The target is a HEPN domain protein from Methanobrevibacter.

Target sequence: MNMDEVNGYMDLAVEELSMAQILFDAGKYRGSVTHSYYAMFDAAKALLLMHDFVSKKHDTILTQFSKDYVLEDDFSQDIYQHYSDAKKLRRKSSYDFTVNFNKQEALDCLVHAEEFIAEARRFL

Starting binder sequence: QEERKKELEAEIDVIKALLQILQAEYRAIRQSGDKSEAAKAERQQLAAQAKALVEQNRQVRKELEAAQ

In silico complex, binder last:
Amino acid sequence: MNMDEVNGYMDLAVEELSMAQILFDAGKYRGSVTHSYYAMFDAAKALLLMHDFVSKKHDTILTQFSKDYVLEDDFSQDIYQHYSDAKKLRRKSSYDFTVNFNKQEALDCLVHAEEFIAEARRFL
Amino acid sequence: QEERKKELEAEIDVIKALLQILQAEYRAIRQSGDKSEAAKAERQQLAAQAKALVEQNRQVRKELEAAQ
Repeated sequence: MNMDEVNGYMDLAVEELSMAQILFDAGKYRGSVTHSYYAMFDAAKALLLMHDFVSKKHDTILTQFSKDYVLEDDFSQDIYQHYSDAKKLRRKSSYDFTVNFNKQEALDCLVHAEEFIAEARRFL
Repeated sequence: QEERKKELEAEIDVIKALLQILQAEYRAIRQSGDKSEAAKAERQQLAAQAKALVEQNRQVRKELEAAQ
């Protein structure tokens, strides 16, 4: 029924991943990490919408995603951990504008976001 | 030379600043929650502009390397 809206969130996740790649290619690693996180956040929102759950709060989405897909289904724990770790990195950089990321850290986040989206697609 | 090198470095700085502006505008639209087709088109235009700036940045950096 709401598959158009679910697909809309997945399209947004892919769009965020594209922005992460663009910024990574430009050496803007902080921006790349930020968009890599949002790619995973949007994919998580898409999956939670499959369960009619909606929230704008980052902590709420992460917690509910863990319950619905990791605990009560078979979403990979390792791939979920990528999303959890990226949220912590984004929060840290929001507190301290002097926090910077090197190329490898940004690349890892980008790859993790790709893996998260691929895993999320298994449930659609 | 040294003067050309400084011009290219300045151009790279301008491109980075423009990318930051485009990223901020993209993020603002996303955070507004606007799901309209107009908002989607605007985000996609911002992404296309960012991609073009990245290509320009690559070309400027290549010229900078050749000038060193």

All structures and outcomes here come from computation, and no affinity has been measured.

## Candidate 1

What happens if the binder's first helix takes K to W at position 16?

Prediction: This is a much poorer predicted binder. The lysine only grazes target K28, yet with tryptophan the binder cannot be placed reliably. The large, rigid ring may not fit here. The starting design remains the running best.

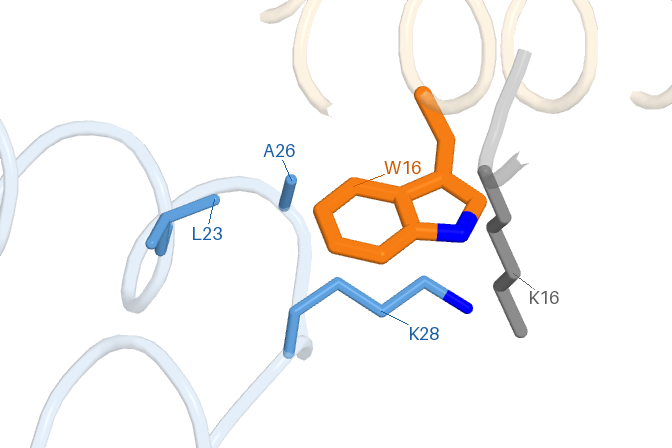
K to W at position 16 near target L23, A26 and K28, with the old side chain gray, the new one orange and target residues blue. Only one of the repeated predictions is pictured each time, with dashes for its possible hydrogen bonds; the description keeps to bonds found in a majority of the models.

## Candidate 2

How does L to I at position 19, in the same helix, fare?

Prediction: The modelled interaction gets stronger. Leucine brushes target A26, while isoleucine lightly touches L23, A26 and K28, and binder R27 comes to rest against target H35. Branching nearer the backbone may help the helix settle. This becomes the running best.

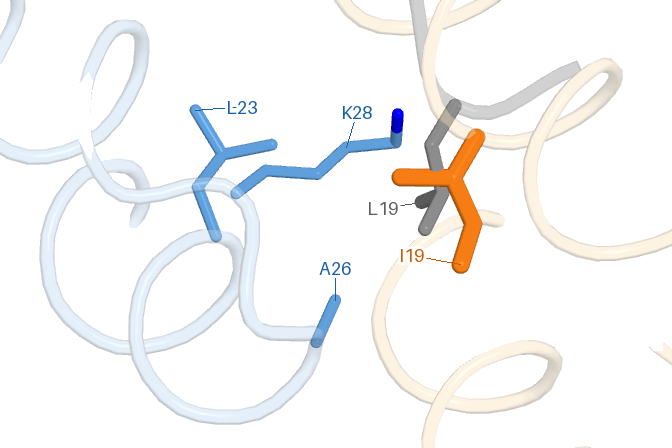
L to I at position 19, with target L23, A26 and K28.

## Candidate 3

What about Q to W at position 44, in the second helix?

Prediction: The modelled interaction weakens. Glutamine hardly reaches target E15, whereas tryptophan lies against it and forms a hydrogen bond. However, binder R43 loses its close fit with E15, so the ring may be crowding out a more useful partner. The change is dropped.

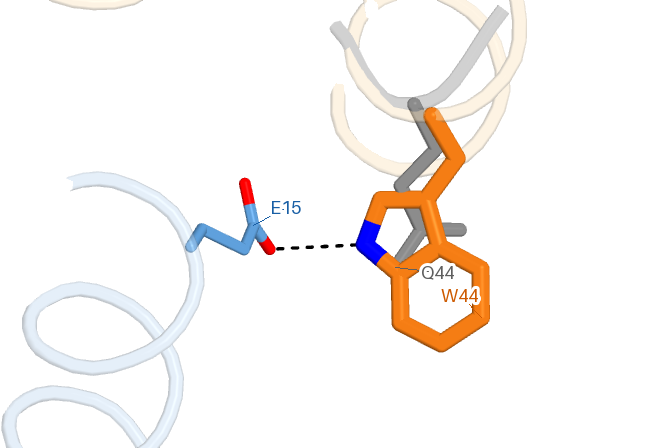
Q to W at position 44, with target E15.

## Candidate 4

In the loop between the helices, what does K to M at position 35 do?

Prediction: It makes a better predicted binder. Lysine's salt bridge to target E5 and hydrogen bond to Y9 give way to methionine's contact with L12. Binder R58 also loses its salt bridge to target D25. Exposed charge pairs may be worth little here, given their competition with water. M35 is carried forward.

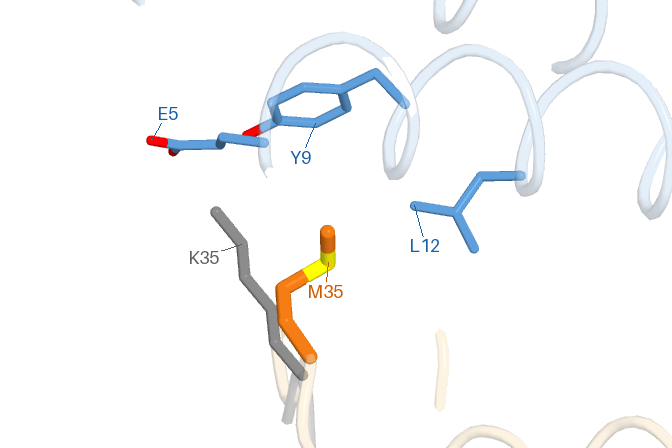
K to M at position 35, with target E5, Y9 and L12.

## Candidate 5

What follows from K to I at position 16, Q to N at position 23 and Y to K at position 26?

Prediction: The modelled interaction is far weaker, and no dependable arrangement emerges. In the running best, binder Q23 and Y26 both lie against target M19 and H35, with hydrogen bonds to H35 and E15 respectively, while binder K16 is peripheral. Disturbing that central pair is a plausible cause, but the changes cannot be separated. None is kept.

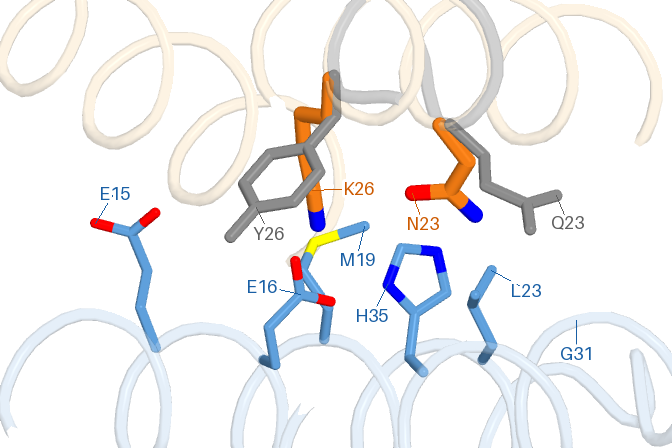
Q to N at position 23 and Y to K at position 26, laid onto the earlier pose, with target E15, E16, M19, L23, G31 and H35.

## Candidate 6

And Y to I at position 26, on its own?

Prediction: Again the result is a much poorer predicted binder, with no trustworthy placement. Tyrosine spans target E15, E16, M19 and H35. Isoleucine is hydrophobic too, but probably lacks the reach and flat face to cover that surface. Y26 stays.

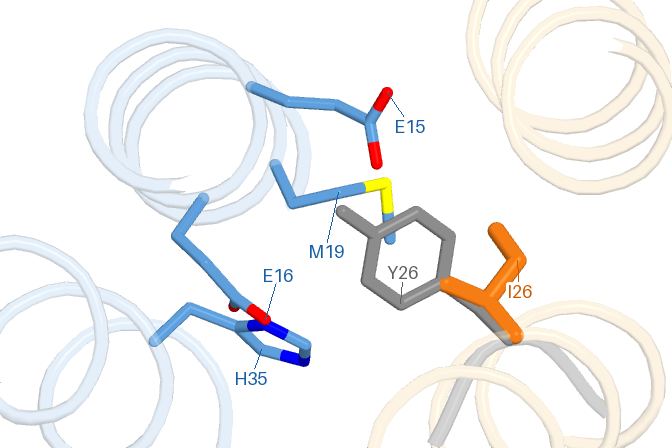
Y to I at position 26, laid onto the earlier pose, with target E15, E16, M19 and H35.

## Candidate 7

How does the binder respond to Q to D at position 23 with A to V at position 47?

Prediction: The pair strengthens the modelled interaction. Aspartate retains glutamine's contacts with target M19, L23 and H35, including the hydrogen bond to H35. In the second helix, valine sits firmly against target M19, which alanine only skims. Binder K16 and A50 also settle against target K28 and I22, respectively. Snugger packing may be responsible, though neither change is tested alone. Both join the running best.

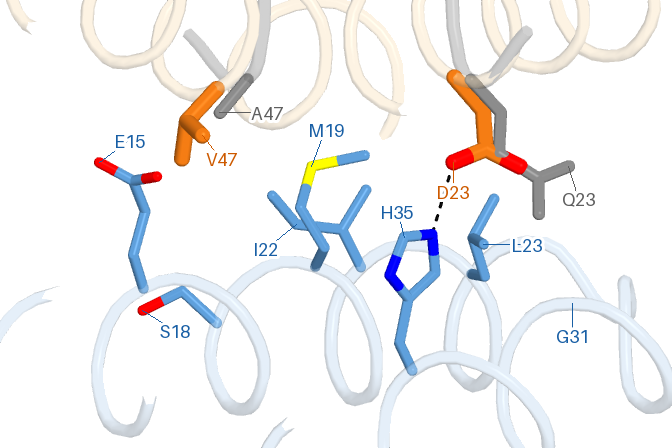
Q to D at position 23 and A to V at position 47, with target E15, S18, M19, I22, L23, G31 and H35.

## Candidate 8

What is the effect of Y to F at position 26?

Prediction: The modelled interaction is about as strong as before. Phenylalanine gives up the hydrogen bond to target E15 but covers the same surface, with some contacts gained and lost elsewhere. The ring therefore seems to matter more than the hydroxyl. The running best keeps tyrosine.

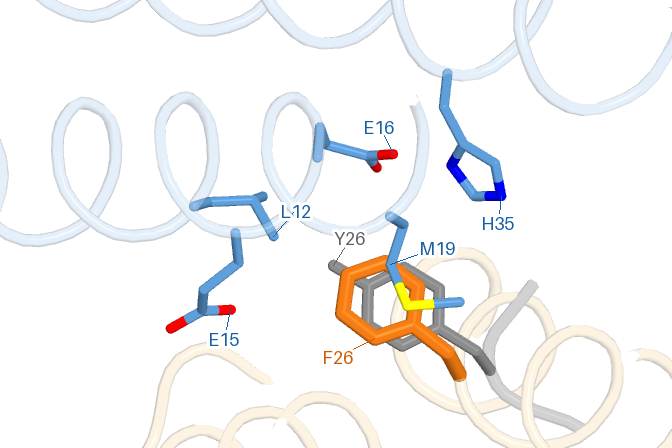
Y to F at position 26, with target L12, E15, E16, M19 and H35.

## Candidate 9

Where do K to L at position 16, Q to S at position 20 and A to G at position 50 lead?

Prediction: Together they give a better predicted binder. Like lysine, leucine lies against target K28, but it adds contact with A26 and a backbone hydrogen bond to K28. Serine preserves glutamine's hydrogen bond to K28 with less bulk, while glycine, in the second helix, loosens the contact with target I22.

Binder I19 and L22 now nestle against target K28 and M19, respectively, although binder D23 fits less closely against H35. Removing a positive charge beside target K28 may help, but the credit is shared. All three changes are carried forward.

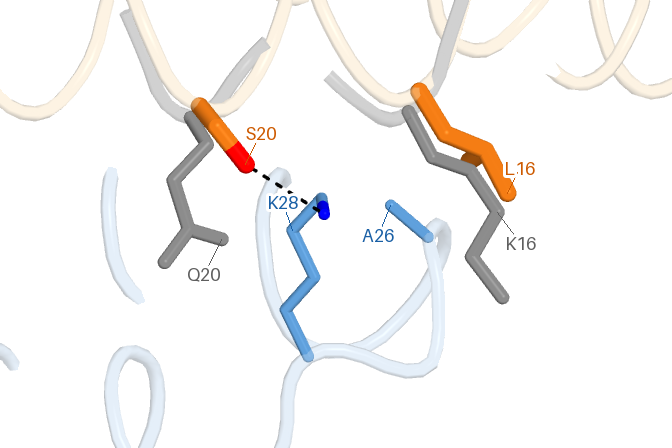
K to L at position 16 and Q to S at position 20, with target A26 and K28.

## Candidate 10

What comes of I to R at position 19, Y to N at position 26 and G to I at position 50?

Prediction: The modelled interaction weakens sharply, leaving no credible pose. Arginine brings positive charge to a spot beside target A26 and K28, asparagine removes the central ring, and isoleucine adds bulk near target I22. Losing the ring might suffice, judging by candidate 6, but each could contribute. All are discarded.

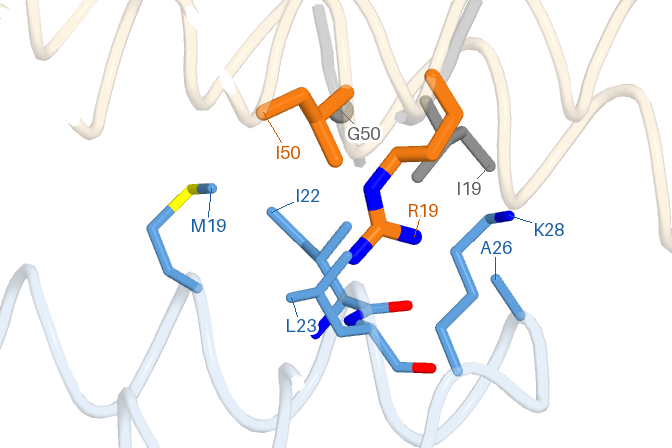
I to R at position 19 and G to I at position 50, laid onto the earlier pose, with target M19, I22, L23, A26 and K28.

## Candidate 11

What about S to E at position 20, D to E at position 23 and R to D at position 43?

Prediction: This candidate is a far poorer predicted binder. Binder E20 gains a salt bridge to target K28, and binder E23 still hydrogen-bonds to target H35. But D43 replaces arginine's salt bridge to target E15 with two neighbouring negative charges. Hydrogen bonds from binder L16 and Y26 also vanish. Repulsion is a likely contributor, though it is not isolated. The running best stands.

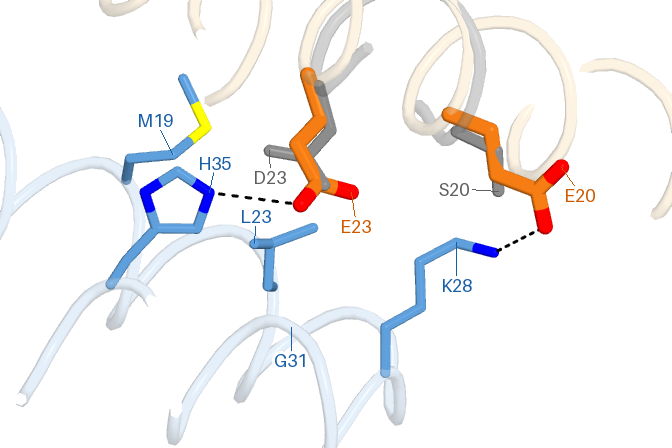
D to E at position 23 and S to E at position 20, with target M19, L23, K28, G31 and H35.

## Candidate 12

How does R to W at position 43, in the second helix, turn out?

Prediction: The modelled interaction gets weaker. Tryptophan leans on target L12 and leaves E15 without the salt bridge, while binder Y26 shifts its hydrogen bond from target E15 to the backbone of E16. The nonpolar contact apparently cannot replace this charge pair. R43 stays.

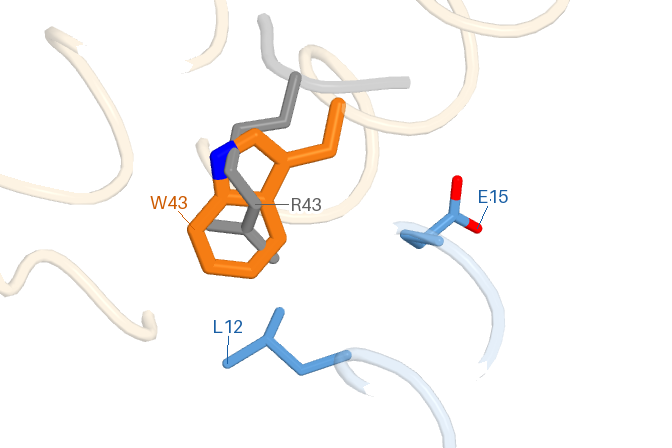
R to W at position 43, with target L12 and E15.

## Candidate 13

What does Y to W at position 26 bring?

Prediction: The candidate is an equally good predicted binder. Tryptophan covers the same target residues and also hydrogen-bonds to E15. Added contacts near target G8, D11 and L12 bring no clear gain. The site seems to accept aromatic rings of different sizes, and tyrosine is retained.

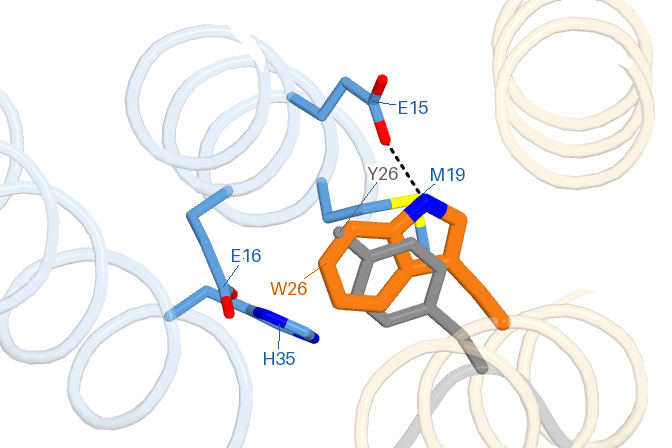
Y to W at position 26, with target E15, E16, M19 and H35.

## Candidate 14

Does K to Y at position 51, in the second helix, make a difference?

Prediction: The modelled interaction holds steady. Both side chains rest against target I22, and tyrosine also reaches S18 with a hydrogen bond. That bond may merely replace one to water. K51 remains.

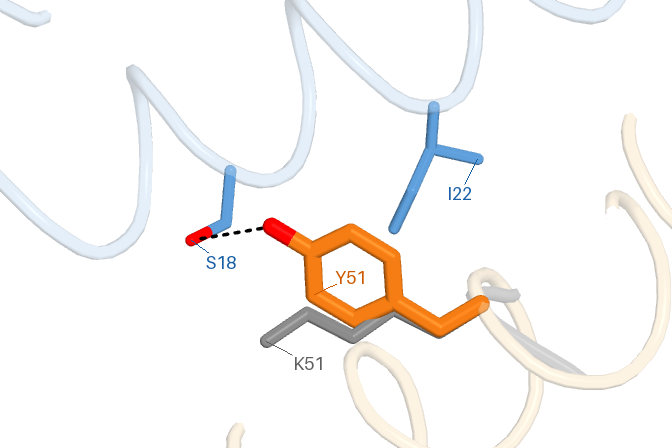
K to Y at position 51, with target S18 and I22.

## Candidate 15

What if the same helix takes V to L at position 47?

Prediction: Predicted binding is essentially unchanged. Leucine keeps valine's contact with target M19 and extends to E15 and S18, but binder L16 loses its fit against target A26. These effects may cancel, and V47 stays.

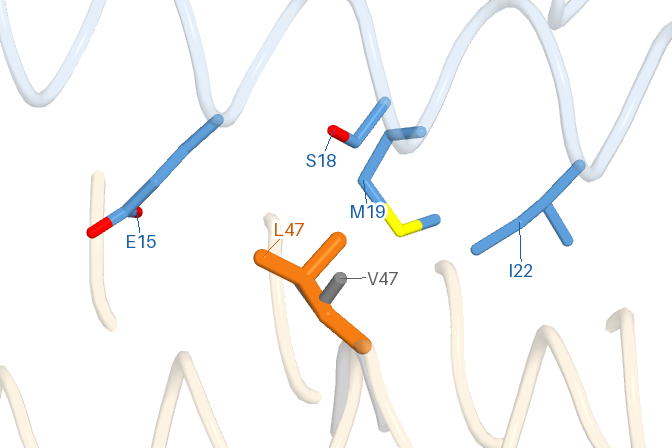
V to L at position 47, with target E15, S18, M19 and I22.

## Candidate 16

What results from M to E at position 35 with V to I at position 54?

Prediction: This is neither a better nor a poorer predicted binder. Glutamate gives up methionine's hold on target L12 and finds no lasting partner. Isoleucine, in the second helix, adds target A26 to valine's contacts with I22 and D25, while binder L16 loosens from target K28. Either the changes offset each other or neither matters much. Neither is kept.

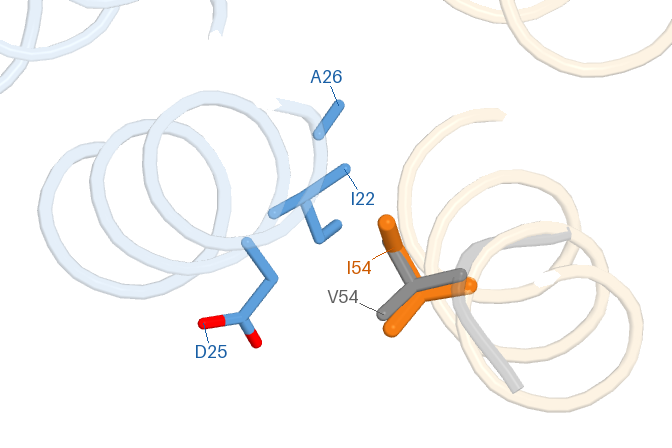
V to I at position 54, with target I22, D25 and A26.

## What the target wants

The best design overall is candidate 9, a much better predicted binder than the start.

Final sequence: QEERKKELEAEIDVILALISILDAEYRAIRQSGDMSEAAKAERQQLVAQGKALVEQNRQVRKELEAAQ

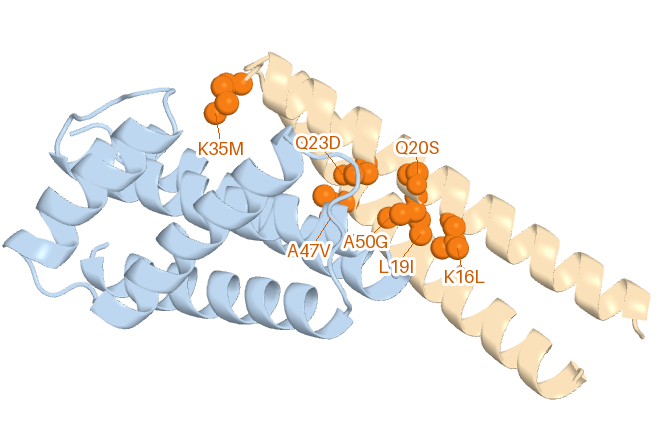
The final complex, with the target pale blue, the binder pale orange and side chains that differ from the start as orange spheres.

The predictions favor an aromatic ring at binder position 26, across target E15, E16, M19 and H35; Y, F and W all serve. They also favor R43 paired with target E15, and a hydrogen-bonding residue such as D23 facing target H35. Binder R30 bridges to target E16 and D42, though it is never varied.

Near target A26 and K28, the favored binder combination is aliphatic L16 and I19 with small, polar S20. Binder L22 and V47 cover target M19, and binder K51 and V54 cover target I22, with no predicted gain from the larger side chains tried at 47, 51 and 54. In the loop, methionine is preferred to lysine at 35, although its contact with target L12 may be dispensable.

The predictions argue against losing the ring at 26, against tryptophan at 16, 43 or 44 and, less conclusively, against a negative charge at 43 facing target E15.